# Tuning a minibinder against a bacterial nucleotidyltransferase domain

The target is a nucleotidyltransferase domain protein from Bacteroidota. The binding site runs along a tryptophan-bearing helix and extends onto a strand and nearby loops rich in charged residues.

Target sequence: MDRKQAIKLVKRYKKEISRLIKPTAVYLYGSYSRDEARDDSDIDVAVVINGREADWLSLSSQLWRAGWRVSSLIEPVLIDETRPSPLYDTVKRDGIAI

The binder is an 81-residue helical miniprotein that faces this site with its second and third helices.

Starting sequence: ESEEEIRRLAARMGPEERRLLRSILRLYYEFLAESRRRGGASLEQIVEILQLVKAEFEEMGFYLVAQAVQVMINAVRRIIQ

Here is the predicted structure of the unmutated complex.
Amino acid sequence: MDRKQAIKLVKRYKKEISRLIKPTAVYLYGSYSRDEARDDSDIDVAVVINGREADWLSLSSQLWRAGWRVSSLIEPVLIDETRPSPLYDTVKRDGIAI
Amino acid sequence: ESEEEIRRLAARMGPEERRLLRSILRLYYEFLAESRRRGGASLEQIVEILQLVKAEFEEMGFYLVAQAVQVMINAVRRIIQ
């Protein structure tokens, strides 16, 4: 699929998870953000929150499960913006804000 | 042995199933890392969550992926014992 379709899927995903959490930001990153994606490329999604949720494992599980309901290509990562993260630095620099 | 069992299951999977397997393996290793963190999740909590994930893959019809999740559950239980 192309980048525009991937963005539409991430918008659906953001809406899907809105009942679970209110992220401070959602980014499409990885191959789609670098315009290097192929038809079967993963849709890498960064879900940014302000601080650690009390039940991090349960939240991570629910974010993955929500992705599988939208598309098996979605690969979410949960980022705590209050802690240093080289991944978050890269995502802020190169990702597409959704 | 758990890795070998998962490899045998993966050999029977199609491309979408293998993608899902890779995804749940990432989540599984995140769970194990979290259990080592001070104040982090217990191994019993990890088993409970993996049971829910397994049931969801069964509902979606991804039975080989669900079997791989059962292998992960068994591996965590051996650590508890």

Every structure here is predicted, and every binding outcome comes from those predictions rather than from an experiment. Each mutant is compared with the parent, meaning the best design so far.

## 1. L20S

Problem: What happens when L20S puts a small polar residue in binder helix 2?

Solution: Predicted binding is reduced. The binder's Leu20 rests against target Trp68 and Ser72, and serine probably offers too little nonpolar surface to replace it. The mutant cannot be placed reliably on the target, so its contacts are uncertain.

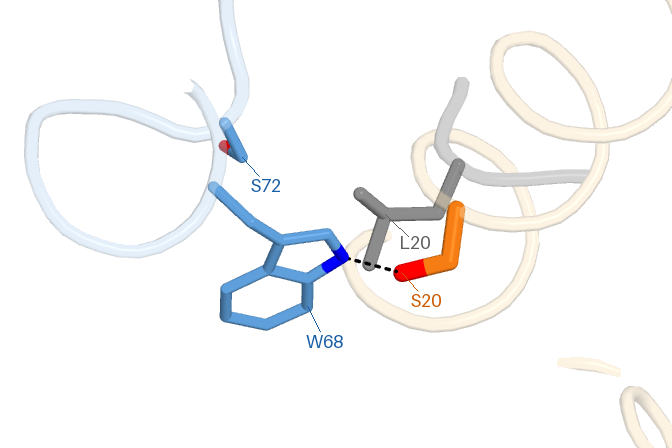
L20S beside target Trp68 and Ser72, with the old side chain gray, the new one orange and target residues blue. Throughout, dashed lines are the polar contacts of just the one model drawn; the discussion ignores those that don't recur across predictions.

## 2. S23K

Problem: How does S23K, a long positive side chain in helix 2, fare?

Solution: It scores level with the parent. The binder's Ser23 touches target Trp64 and Trp68 and hydrogen-bonds to Glu75. Lysine forms salt bridges with target Asp42 and Glu75 and lies against Trp64 and Leu73, but losing Trp68 may offset those gains.

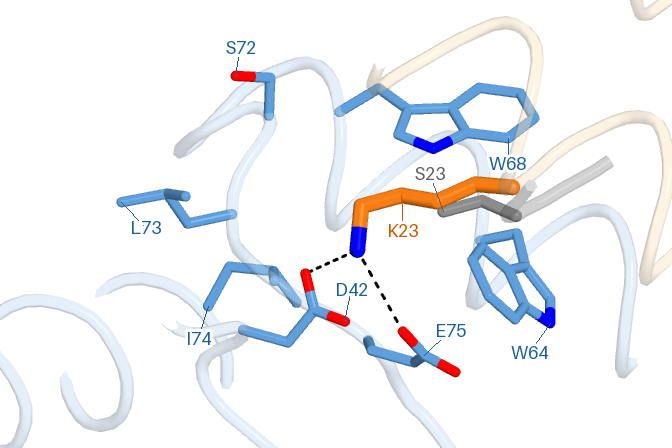
S23K among target Asp42, Trp64, Trp68, Leu73 and Glu75.

## 3. R37Q

Problem: Does it matter when R37Q removes a charge from a binder loop?

Solution: Predicted binding is unchanged. The binder's Arg37 sits near the similarly positive target Arg52, whereas glutamine makes no lasting contact. Any repulsion is presumably mild.

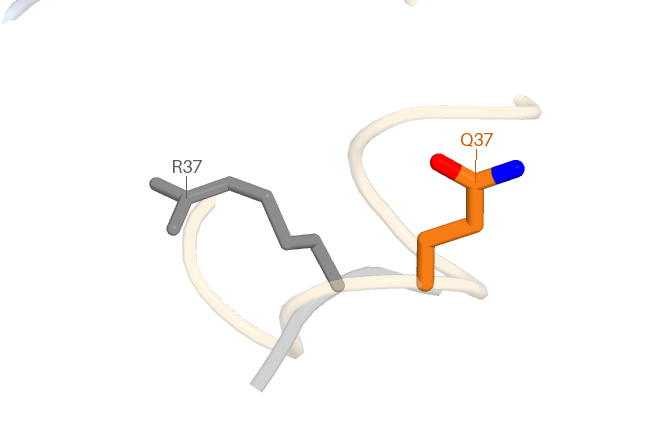
R37Q, with the old binder overlaid on the new pose and no target residue close enough to draw.

## 4. F31W/I49L

Problem: What comes of F31W/I49L, which reshapes hydrophobic residues in helices 2 and 3?

Solution: The pair roughly ties with the parent. Both positions stay against target Leu57, while the tryptophan adds target Ser61 and the leucine adds Ser58. Elsewhere, binder Glu56 loses its salt bridge to target Arg65. The two mutations' effects cannot be separated.

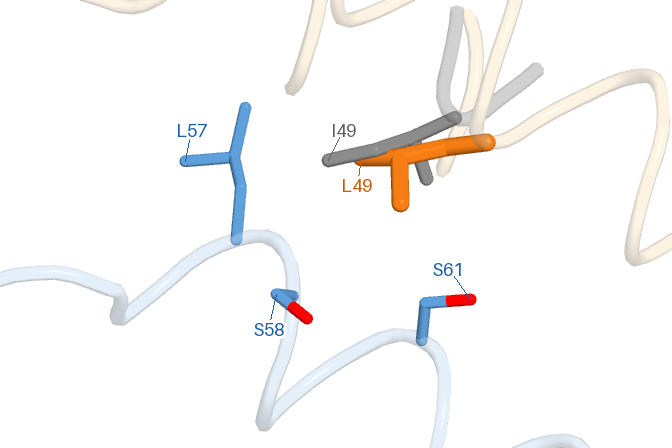
I49L beside target Leu57, Ser58 and Ser61.

## 5. E56D

Problem: What does E56D do by shortening an acidic side chain in helix 3?

Solution: Predicted binding is improved, and this mutant becomes the parent. The binder's Glu56 leans on target Arg65 and forms salt bridges with both Arg65 and Arg69. Aspartate keeps only the Arg65 bridge. A shorter side chain may cost less to hold in place, but the contacts alone do not explain the gain.

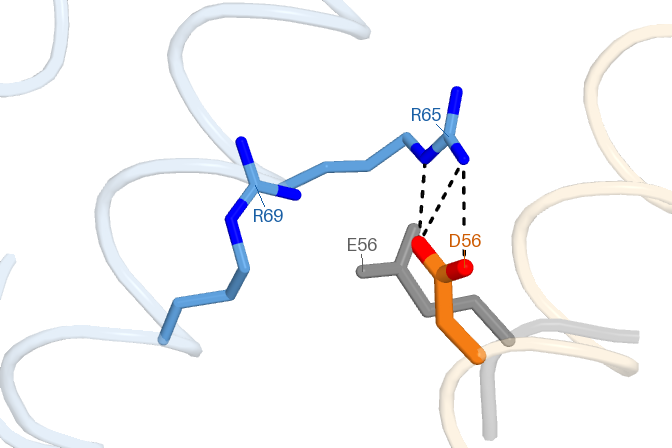
E56D beside target Arg65 and Arg69.

## 6. L20P

Problem: How does the design respond to L20P, a proline in helix 2?

Solution: It scores below the parent. Where leucine meets target Trp68 and Ser72, proline only grazes Ser72. As with serine, missing hydrophobic contact is a likely cause, and proline may also strain the helix.

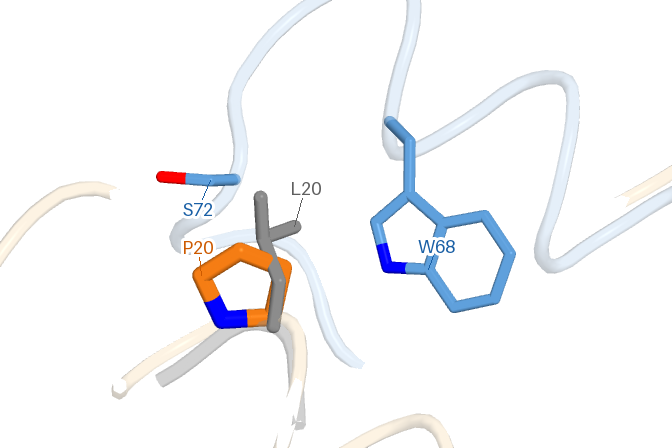
L20P beside target Trp68 and Ser72.

## 7. F57L

Problem: What follows when F57L swaps an aromatic ring for leucine in helix 3?

Solution: Predicted binding is reduced. The binder's Phe57 lies against target Trp68, while leucine finds no stable partner, suggesting that the ring supplies needed reach. Elsewhere, binder Ile49 gains target Ser61, binder Ala41 loses target Leu57, and binder Arg37 is no longer near target Arg52.

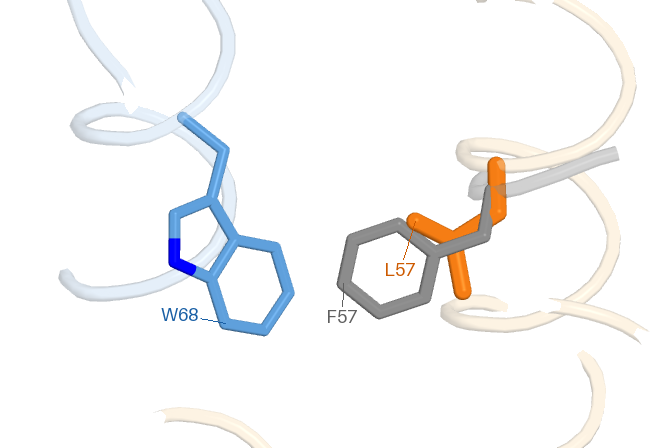
F57L beside target Trp68.

## 8. I24V

Problem: Does trimming one methyl group from helix 2 with I24V change anything?

Solution: Predicted binding holds steady. Isoleucine and valine both contact target Trp68, so the extra carbon appears dispensable.

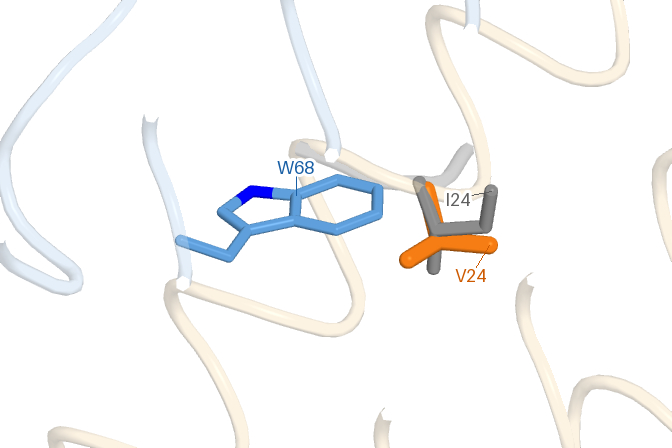
I24V beside target Trp68.

## 9. S23Y

Problem: What is the effect of S23Y, which adds an aromatic ring to helix 2?

Solution: Predicted binding is sharply reduced. Tyrosine hydrogen-bonds to target Asp42 and the Leu73 backbone and presses against Trp64 and Glu75. It gives up serine's contact with target Trp68 and hydrogen bond to Glu75. Flexible lysine also loses Trp68 yet is tolerated, so the likelier trouble is fitting a rigid, bulky ring here.

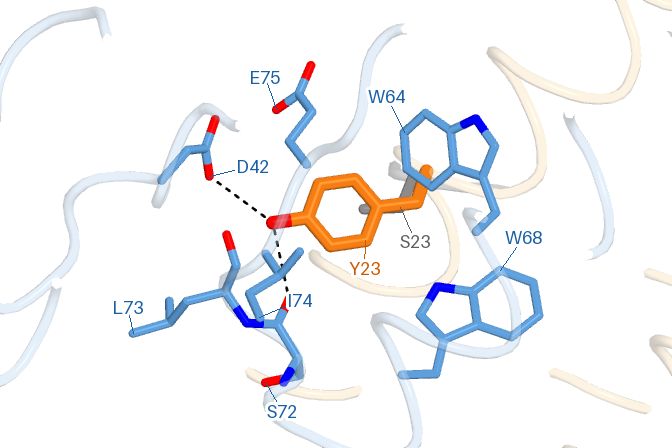
S23Y among target Asp42, Trp64, Trp68, Leu73 and Glu75.

## 10. L52Y

Problem: Where does L52Y, a larger side chain in helix 3, rank?

Solution: About even with the parent. Leucine and tyrosine each only brush target Arg65, so the ring seems to add little. Binder Arg37 also ceases to sit near target Arg52, with no evident benefit.

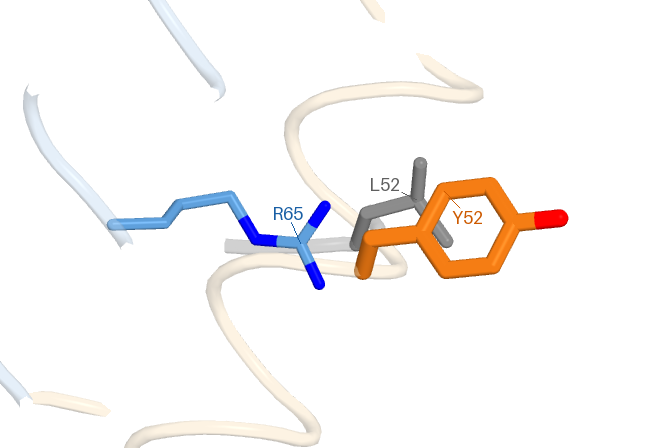
L52Y beside target Arg65.

## 11. L27H

Problem: What happens when L27H brings a polar ring into the middle of helix 2?

Solution: Predicted binding is unchanged. Histidine keeps leucine's contact with target Trp64 and adds a hydrogen bond to Glu75. Target Trp64 gains contact with binder Ile24 and Phe31, and its packing with binder Ser23 becomes a hydrogen bond. Meanwhile, binder Leu20 and Ser23 lose target Trp68, so gains and losses may cancel.

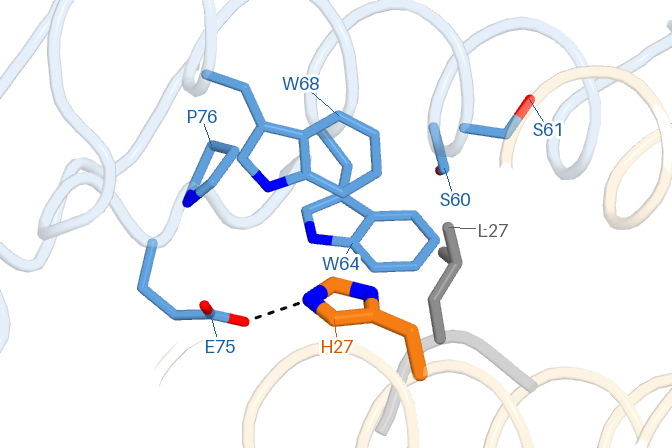
L27H among target Ser60, Ser61, Trp64, Trp68 and Glu75.

## 12. R8E

Problem: How does R8E, a charge reversal in helix 1, play out?

Solution: The mutant scores much like the parent. Neither side chain makes a persistent contact with the target, which probably explains the indifference.

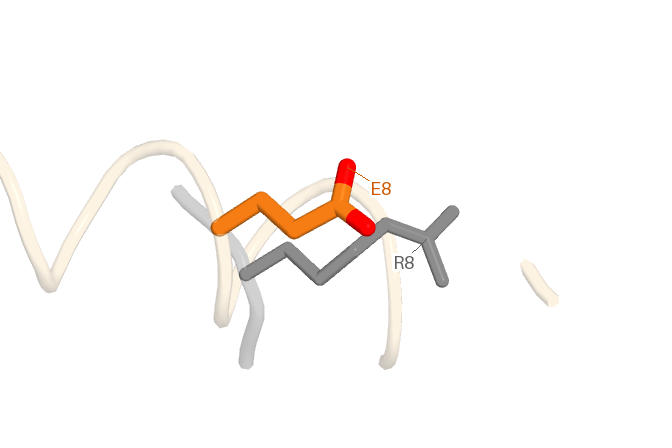
R8E, with no target residue near enough to show.

## 13. F57I

Problem: How does a branched side chain compare with a ring when F57I alters helix 3?

Solution: The mutant falls below the parent. Isoleucine only skims target Trp68, and binder Leu20 loses its contact with target Ser72. Together with F57L, this suggests that hydrophobicity is not enough without phenylalanine's size or flat face.

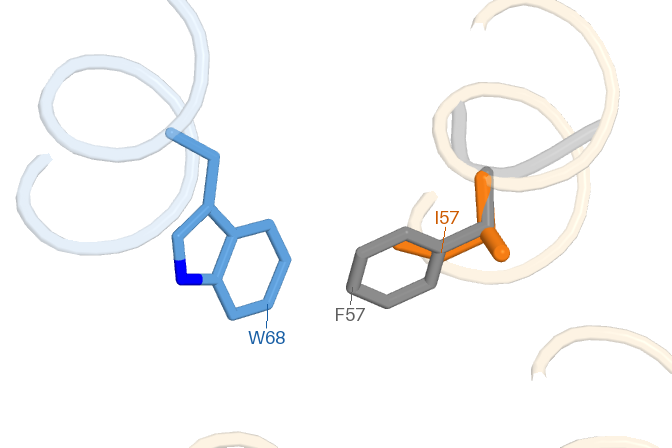
F57I beside target Trp68.

## 14. E34L

Problem: What results when E34L replaces an acid with a hydrophobic residue late in helix 2?

Solution: Predicted binding stays about the same. The binder's Glu34 forms a salt bridge with target Arg52 and rests on target Leu57, while leucine keeps just a faint touch on the latter. Binder Ile49 gains target Ser61, and binder Arg37 no longer neighbors target Arg52, which may compensate.

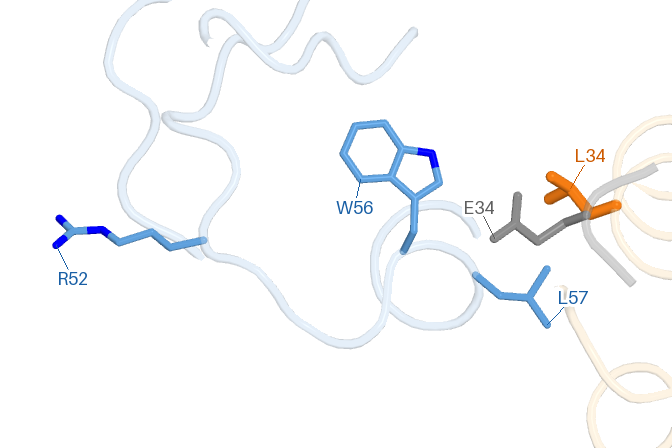
E34L beside target Arg52, Trp56 and Leu57.

## 15. F31M

Problem: What does F31M do by exchanging a ring for a flexible chain in helix 2?

Solution: It scores above the parent and is carried forward. In the parent, binder Phe31 touches target Leu57 and Ser61, whereas methionine keeps only Leu57. Binder Ile49 now meets target Ser61, and binder Glu30 hydrogen-bonds to target Ser60. Methionine may let its neighbors settle in a way that phenylalanine and tryptophan do not.

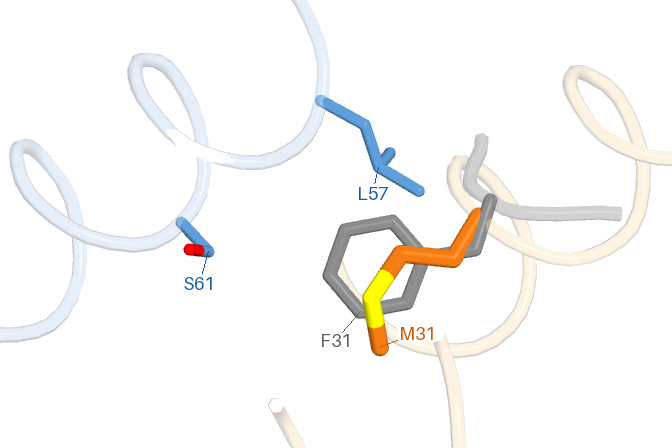
F31M beside target Leu57 and Ser61.

## 16. I24A/R26K

Problem: How does I24A/R26K fare, shrinking one helix 2 residue and swapping the positive group of another?

Solution: Predicted binding is improved, and both mutations are kept. The binder's Ala24 still touches target Trp68. Like the arginine before it, binder Lys26 lies against target Trp64 and Glu75 and forms a salt bridge with Glu75, but the bridge to Asp42 is gone.

Binder Glu30 leaves target Ser60 to pack against and hydrogen-bond with Trp64, and binder Gln45 gains target Leu57. Binder Glu16 stops packing against target Ser72, and binder Ser23 loses its hydrogen bond to target Glu75. Smaller side chains may let the helix seat better, though neither mutation can be credited alone.

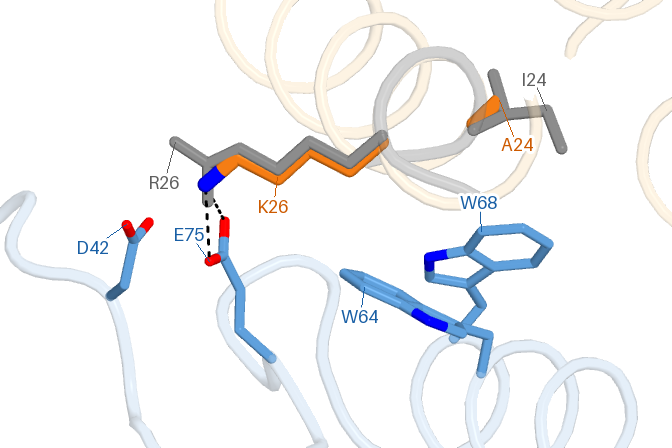
I24A/R26K among target Asp42, Trp64, Trp68 and Glu75.

## The best design

The best design combines I24A/R26K/F31M/E56D, and its predicted binding is far better than that of the start.

Final sequence: ESEEEIRRLAARMGPEERRLLRSALKLYYEMLAESRRRGGASLEQIVEILQLVKADFEEMGFYLVAQAVQVMINAVRRIIQ

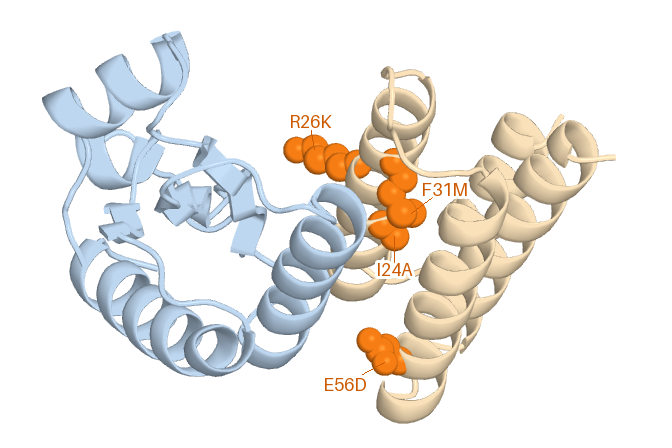
The final complex, with the target pale blue, the binder pale orange and side chains that differ from the start as orange spheres.

## What this target wants

The predictions favor hydrophobic cover for target Trp68, especially from binder Leu20 and Phe57, where every replacement tried scores lower. Binder Ser23, Ala24 and Val53 complete that patch, and position 24 can be small. Further along, binder Lys26, Leu27 and Glu30 surround target Trp64, while Met31 and Ile49 meet target Leu57. Flexible methionine is preferred to a ring at binder position 31.

Complementary charges border this core. Binder Arg19, Arg22 and Lys26 face the acidic patch of target Asp42 and Glu75, and the short binder Asp56 pairs with target Arg65. Charges at binder positions 8, 34 and 37 appear to matter little.

In the binder, the predictions argue against serine or proline at position 20, tyrosine at 23, and leucine or isoleucine at 57. They also suggest that fit matters more than extra polar contacts, since the added salt bridges of S23K bring no predicted gain.